# Minibinder notebook: hemerythrin-like domain-containing protein

The target is the hemerythrin-like domain-containing protein from Magnetospirillum, possibly one domain of it.

Target sequence: MDGLNVGVAALDEAHRDMFYLMGDLSEAVHAKSVRAALAMARDFVAKVEGHFDVEGEMMTRLGFPGAAVHQAKHAATRDKVIDLERALSDENLGLASSILGELESVYFRELLNEDMILANYSSAQAS

Starting binder sequence: MLSKEEKKMIRARYIEILPLLEEYLARKIARLDDNDNSGEVIEELEKRIAKAKELIKKLSESQ

Folding the sequences together gives this model.
């Protein structure tokens, strides 16, 4: 089960990277540092896509029965991250702040919960 | 029904995540002022932290 060993450290490292970048982005938007926020948003897009790609590969290898629902949530999150970058590119800090708040709420409520479900499924298959 | 090993893994994951949530919350609180509308995110973070602590406790009691 190579690449399916999602021990606590490995899975949490991806979440840690996203937490730090999302937090830095929130501070940059609050400080009205548009150029810094835009650079951070571009990094955030890349981090989110990379994380989703890894999870997509894992779901495919496992035949994860919740894959369709999980991927739909990925697509919605990707759309919001793209909208965040666009809002910052337009220097629309009000819209950017609103979109970022939505991303934060979704991330804490649903993404972590969905990743935990996938990790539990992966562990059961390895047994 | 979760095996003993599955419970141990789930507990370890929440123990790893909990300090990340607490650090994020602390950063949000440190920047809270009249121009900050982070209250909803703070409430959600507090809710997630409380749930993580409760789950860790429950899974530890199963030992």
């Amino acid at each position: 089960m190579d690449g399916l060993n999602v021990g606590v450290a490995a899975l949490d490292e991806a979440h840690r990277d996203m937490f730090y970048l999302m937090g830095d982005l929130s501070e940059a938007v609050h400080a009205k540092s548009v150029r810094a926020a835009l650079a951070m948003a571009r990094d955030f897009v890349a981090k989110v896509e990379g994380h989703f790609d890894v999870e997509g590969e894992m779901m495919t290898r496992l035949g994860f029965p919740g894959a369709a629902v999980h991927q739909a949530k990925h697509a919605a999150t990707r759309d919001k991250v793209i909208d965040l970058e666009r809002a910052l590119s337009d220097e629309n800090l009000g819209l950017a702040s609103s979109i970022l708040g939505e991303l934060e709420s979704v991330y804490f409520r649903e993404l972590l919960n969905e990743d935990m479900i996938l990790a539990n499924y992966s562990s059961a298959q390895a047994s | 029904m979760l095996s003993k090993e599955e419970k141990k893994m789930i507990r370890a994951r929440y123990i790893e995540i909990l300090p990340l949530l607490e650090e994020y919350l602390a950063r949000k609180i440190a920047r809270l002022d009249d121009n900050d509308n982070s209250g909803e995110v703070i409430e959600e973070l507090e809710k997630r932290i409380a749930k993580a602590k409760e789950l860790i406790k429950k899974l530890s009691e199963s030992q």

All structures and binding changes below are computed, by a model that scores predicted interfaces, and none is measured.

Trial 1. The first candidate carries R31E/L45H. In the starting design, which is the first baseline, binder Arg31 sits in the loop between the helices and rests against target Glu27 and His30. Binder Leu45, on the second helix, covers target Phe108. Predicted affinity falls steeply, and the baseline stays. The candidate's pose is too uncertain for new contacts to be read. A likely reason is that R31E sets an acid near acidic Glu27 while L45H puts a more polar ring against greasy Phe108, but the pair cannot be separated.

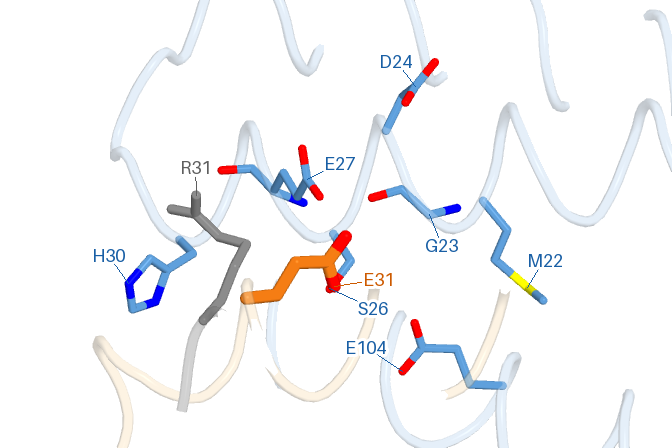
Close-up of R31E laid onto the earlier pose, with the old side chain gray, the new one orange and target residues including Glu27 and His30 blue. Here and below, any dashes link polar atoms that lie close in one sampled model; some don't hold up in repeat predictions, and the text doesn't count them.

Trial 2. The edit is R27M, on the first helix. Binder Arg27 lies against target Gly23 and forms salt bridges with target Asp24 and Glu27. The candidate ranks lower, and the baseline is kept. No dependable pose shows where Met27 goes. Methionine has no charge to offer the two acids, which probably accounts for at least part of the loss.

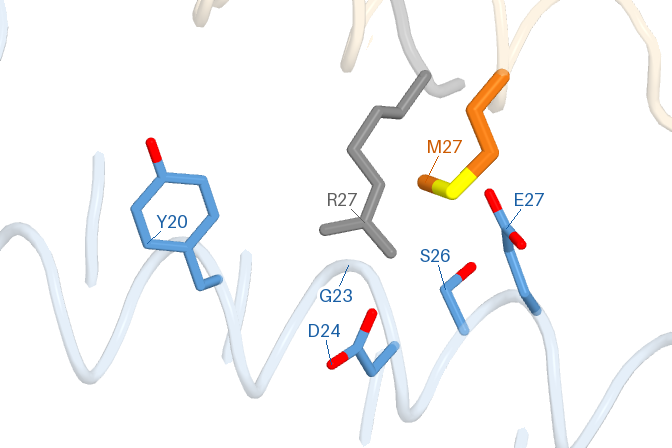
Close-up of R27M near target Asp24 and Glu27.

Trial 3. The edit is A12G, on the first helix, where binder Ala12 has no steady contact with the target. The candidate ranks higher, and A12G enters the baseline. Gly12 makes no steady contact either. The differences lie nearby: binder Glu6 now rests against target Ala124, and binder Arg13 hydrogen-bonds to target Asn120 and Ser123. Removing a small side chain may let the neighbors settle differently, but position 12's own contacts do not explain the gain.

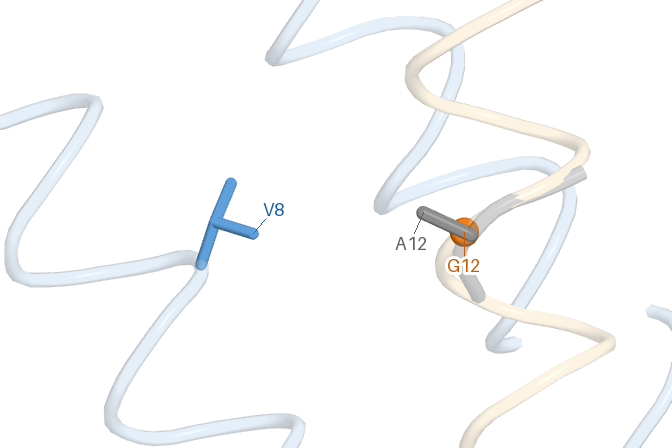
Close-up of A12G, with target Val8 drawn.

Trial 4. The candidate combines K28N/V41H. Binder Lys28, on the first helix, hydrogen-bonds to target Ser26 and pairs with the charge of target Glu104. Binder Val41, on the second helix, nestles against target Gly101, Glu104 and Phe108. The modelled interaction becomes much weaker, and neither edit is kept. The new pose is unreliable. K28N removes a positive charge facing an acid, and V41H trades a greasy side chain for a more polar one; either or both could be responsible.

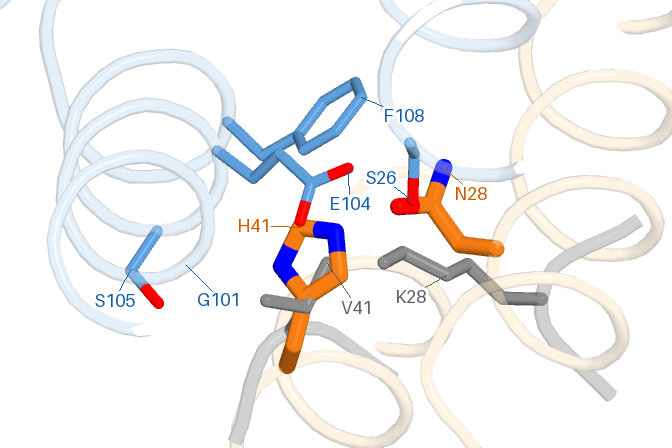
Close-up of K28N and V41H laid onto the earlier pose, near target Ser26, Glu104 and Phe108.

Trial 5. The edit is E6Q, near the start of the first helix, where binder Glu6 lies against target Ala124. The edit is predicted to be advantageous and joins A12G in the baseline. Gln6 keeps the touch on Ala124, and its side chain adds hydrogen bonds to that residue's backbone and to target Ser127. A neutral, polar side chain seems to suit this edge of the target better than an acid.

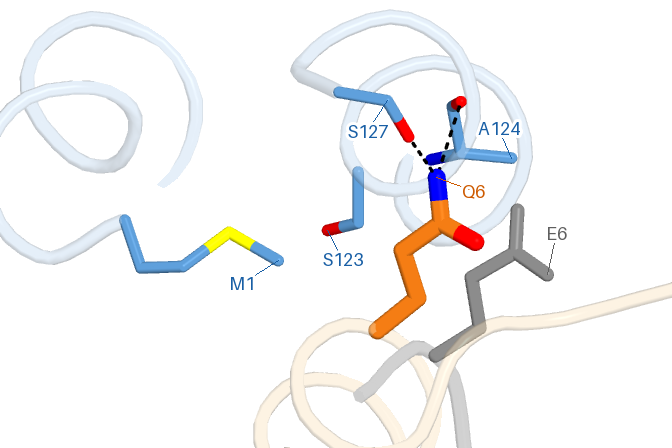
Close-up of E6Q near target Ala124 and Ser127.

Trial 6. The edit is L21R, on the first helix. Binder Leu21 is buried against two aromatic target residues, Phe19 and Phe108. The edit is predicted to be severely damaging, and the baseline does not change. The candidate has no trustworthy pose to inspect. The probable problem is a long, charged side chain where the surroundings are greasy.

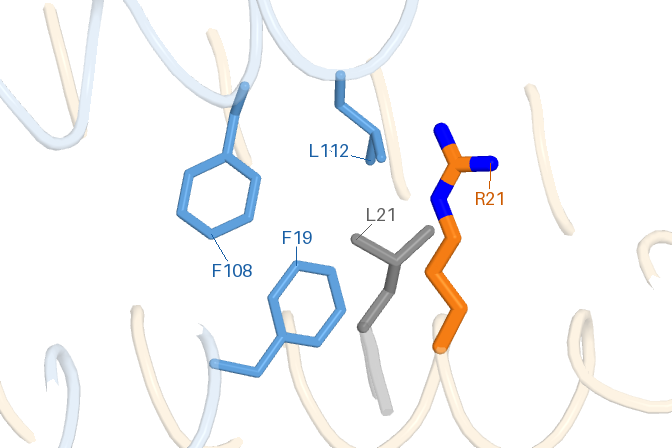
Close-up of L21R laid onto the earlier pose, near target Phe19, Phe108 and Leu112.

Trial 7. The edit is K28R. Binder Lys28 hydrogen-bonds to target Ser26 and forms a salt bridge with target Glu104. Predicted affinity is essentially unchanged, so the baseline stands. Arg28 retains the salt bridge but not the hydrogen bond to Ser26. Keeping the positive charge opposite Glu104 probably explains why the swap is tolerated.

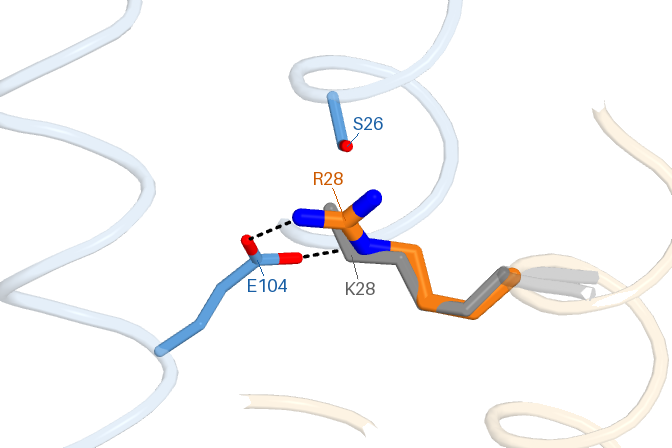
Close-up of K28R near target Ser26 and Glu104.

Trial 8. The edit is D36P, in the loop, where binder Asp36 only grazes target His30. The candidate ranks level with the baseline, which is retained. Pro36 has no steady contact, while neighboring binder Asn37 comes to rest against target Gly101. So little depended on Asp36's side chain that its removal plausibly costs little.

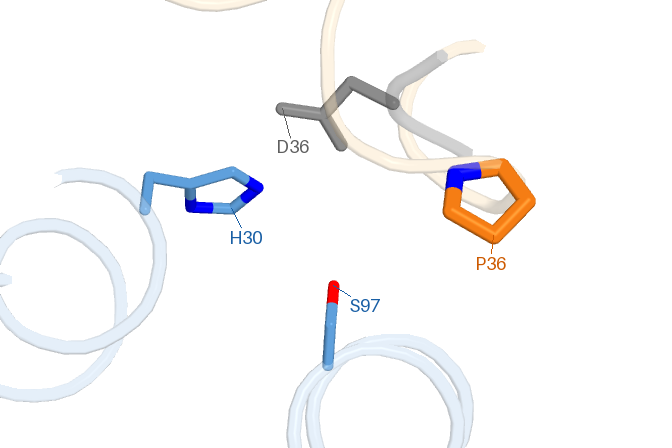
Close-up of D36P near target His30 and Ser97.

Trial 9. The candidate carries M9N/R27Y, both on the first helix. Binder Met9 lightly meets target Asn5 and Ser123. Binder Arg27 lies against target Gly23, hydrogen-bonds to its backbone, and pairs with target Asp24 and Glu27. Predicted affinity drops sharply, and both edits are left out. No contacts can be assigned with confidence. As with R27M, the positive charge facing two acids is gone, a likely contributor; the share due to M9N is unknown.

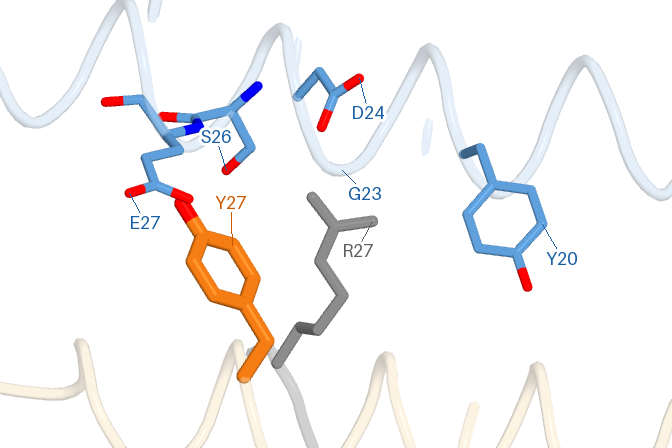
Close-up of R27Y near target Gly23, Asp24 and Glu27.

Trial 10. The candidate combines L20M/R48Q. Binder Leu20, on the first helix, contacts target Arg16, Phe19 and Tyr20. Binder Arg48, on the second, hydrogen-bonds to the backbone of target Phe108 and Arg109 and lies against Leu112 and Asn113. The pair is predicted to be neutral, and the baseline is unchanged. Met20 still covers Arg16 and Phe19. Gln48 keeps the hydrogen bond to the Phe108 backbone, touches Phe108 and Leu112, and gains a hydrogen bond to Asn113. Each replacement resembles the original in greasiness or hydrogen-bonding ability, which may be why the pair is tolerated.

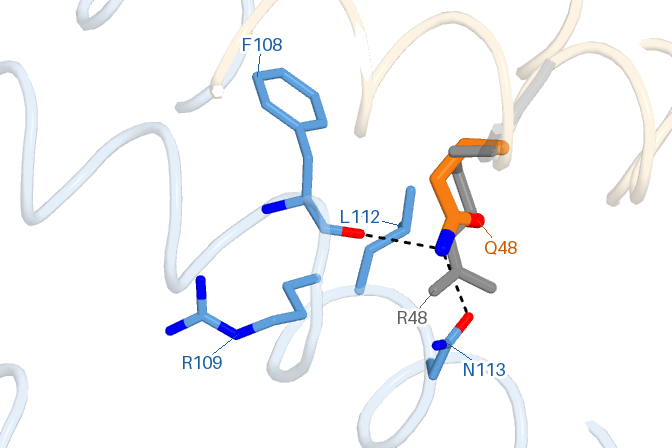
Close-up of R48Q near target Phe108, Arg109, Leu112 and Asn113.

Trial 11. The candidate carries Y14F/Y24R, on the first helix. Binder Tyr14 rests on target Met116 and hydrogen-bonds to target Asn120. Binder Tyr24 sits among target Phe19, Met22, Gly23, Glu104 and Phe108, with a hydrogen bond to Glu104. The modelled interaction weakens greatly, and the baseline holds. The resulting pose cannot be relied on. Y14F gives up a hydroxyl and Y24R an aromatic ring, but this candidate alone cannot say which matters more.

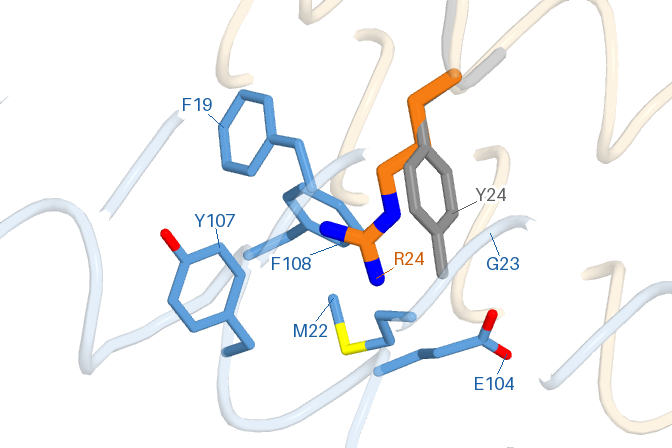
Close-up of Y24R laid onto the earlier pose, near target Phe19, Glu104 and Phe108.

Trial 12. The edit is R13M, on the first helix. Binder Arg13 forms a salt bridge with target Asp12, hydrogen-bonds to Asn120 and Ser123, and lies along Met116 and Ala119. The candidate ranks lower, and Arg13 stays. Met13 touches target Val8, Met116 and Ala119, and binder Met9 also reaches Val8. Farther away, binder Glu40 loses its contacts with target Ser105 and Arg109, and binder Arg48 its hydrogen bond to the Phe108 backbone. Greasy contact apparently does not make up for the lost charge and hydrogen bonds.

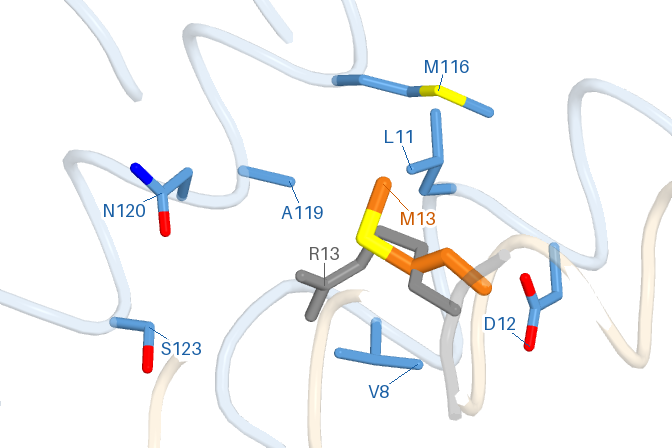
Close-up of R13M near target Asp12, Met116, Asn120 and Ser123.

Trial 13. The edit is D33R, at the start of the loop, where binder Asp33 has only a faint contact with target His30. Predicted affinity falls by a wide margin, and the baseline remains. The pose is too doubtful to reveal new contacts, and so slight an original contact does not explain so large a loss.

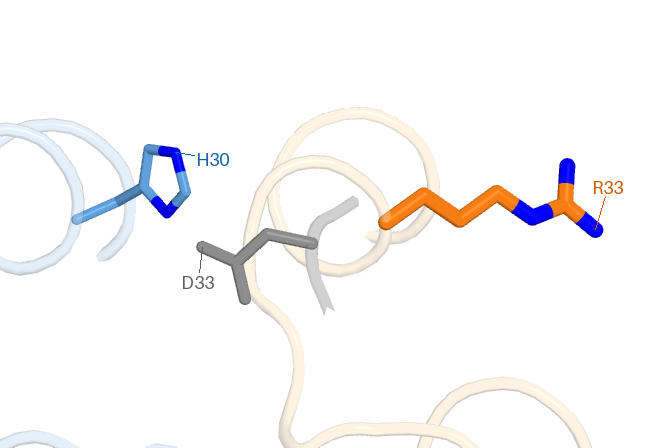
Close-up of D33R laid onto the earlier pose, with target His30 drawn.

Trial 14. The edit is Y14F, now on its own. Binder Tyr14 lies on target Met116 and hydrogen-bonds to Asn120. The edit is predicted to be highly damaging, and Tyr14 is kept. Phe14 makes no steady contact. Binder Arg13 also loses its touch on target Ala119 and its hydrogen bonds to Asn120 and Ser123, although binder Tyr24 gains one to the Met22 backbone. Only a hydroxyl is removed, so its hydrogen bond probably matters here. Y14F alone is enough for a large loss, which leaves the effect of Y24R in trial 11 unresolved.

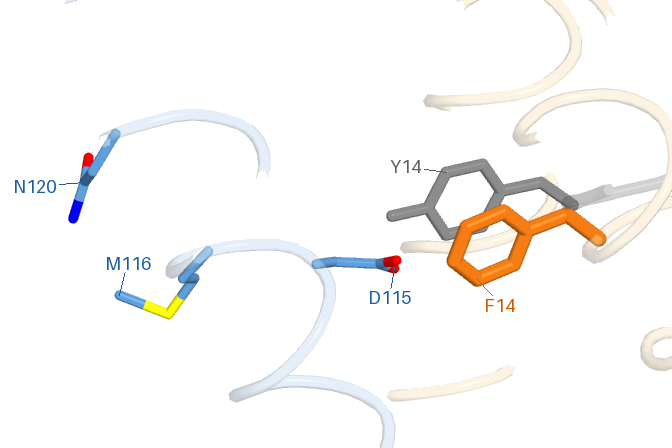
Close-up of Y14F near target Met116 and Asn120.

Trial 15. The edit is D36H, in the loop, where binder Asp36 just brushes target His30. The candidate is predicted to bind about as well as the baseline, which carries on unaltered. His36 rests against target Ser98 instead. Like D36P, this suggests that the position is permissive.

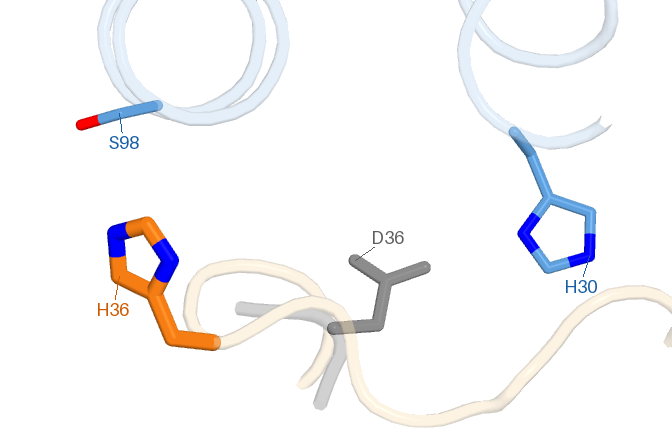
Close-up of D36H near target His30 and Ser98.

Trial 16. The edit is E23A, on the first helix, where binder Glu23 hydrogen-bonds to target Tyr20. Predicted affinity falls heavily, and Glu23 remains. Ala23 has no steady contact, and the whole pose shifts. Binder Arg27 now lies against target Glu27, while binder Ile10 loses Asn120 and Arg13 loses Ala119 and Asn120. Alanine cannot replace the side-chain hydrogen bond, a plausible cause of the loss.

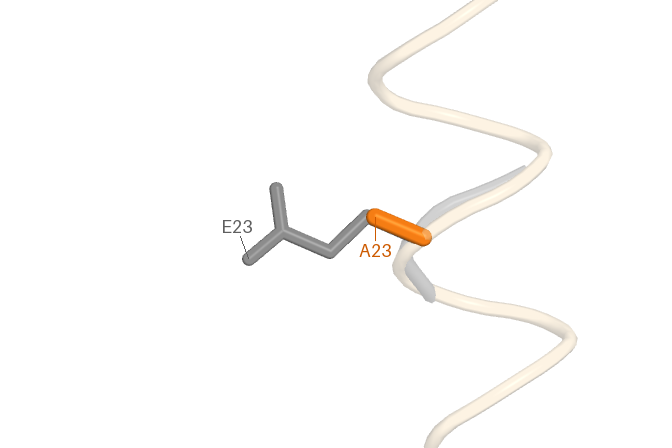
Close-up of E23A with the old binder laid onto the new pose, where no target residue is close enough to be drawn.

Trial 17. The candidate combines I17W/N37H. Binder Ile17, on the first helix, contacts target Phe19 and Leu112. Binder Asn37, in the loop, faintly touches target Ser97. The candidate ranks higher, and both edits enter the baseline. Trp17 spreads over target His15, Arg16, Phe19, Leu112 and Met116, while His37 meets Ser98, Gly101 and Glu102. Binder Arg13 gains a hydrogen bond to the Ala119 backbone, and binder Glu16 is no longer close to acidic Asp12, though binder Leu21 loses Phe19. Larger side chains touching more of the target may explain the gain, but the two edits are not separated.

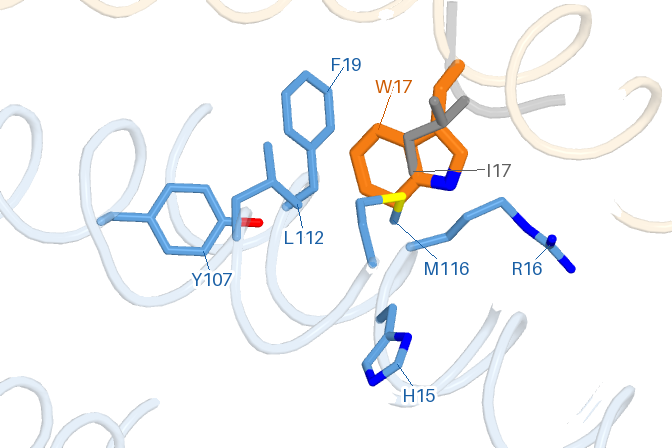
Close-up of I17W near target His15, Phe19, Leu112 and Met116.

The overall best is the trial 17 candidate, carrying E6Q, A12G, I17W and N37H. It is predicted to bind far better than the starting design.

Final binder sequence: MLSKEQKKMIRGRYIEWLPLLEEYLARKIARLDDNDHSGEVIEELEKRIAKAKELIKKLSESQ

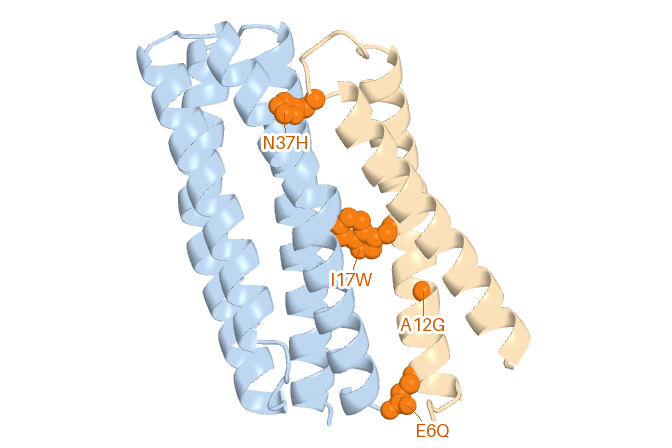
The whole final complex, with the target pale blue, the binder pale orange and the side chains that differ from the start shown as orange spheres.

What this target wants from a binder, as far as these predictions go, is a first helix that combines greasy, aromatic and charged side chains, supported by a second helix near target Phe108. Position 21 favors a greasy side chain against the target's aromatics; arginine there is predicted to be damaging. Position 17 may reward a broad aromatic, though tryptophan was tried only alongside N37H. Position 20 appears to accept leucine or methionine.

Polar partners matter as well. Tyr14 needs its hydroxyl, and Glu23 should not be cut back to alanine. Arg13 is favored over methionine near target Asp12 and Asn120. A positive charge at position 27 suits target Asp24 and Glu27, and either lysine or arginine serves at position 28, opposite Glu104. At position 6, neutral glutamine is preferred to glutamate.

In the loop, position 36 tolerates change, but Asp33 is best left alone, for reasons the contacts do not show. Glycine at position 12 is favored, also without a direct explanation. Doubt remains where edits came together: losses with R31E/L45H and K28N/V41H advise caution about an acid at 31 or polar replacements at 45 and 41, without proving any one harmful. Above all, the predictions warn against placing charge in the greasy center and against removing the polar groups that pair with the target around it.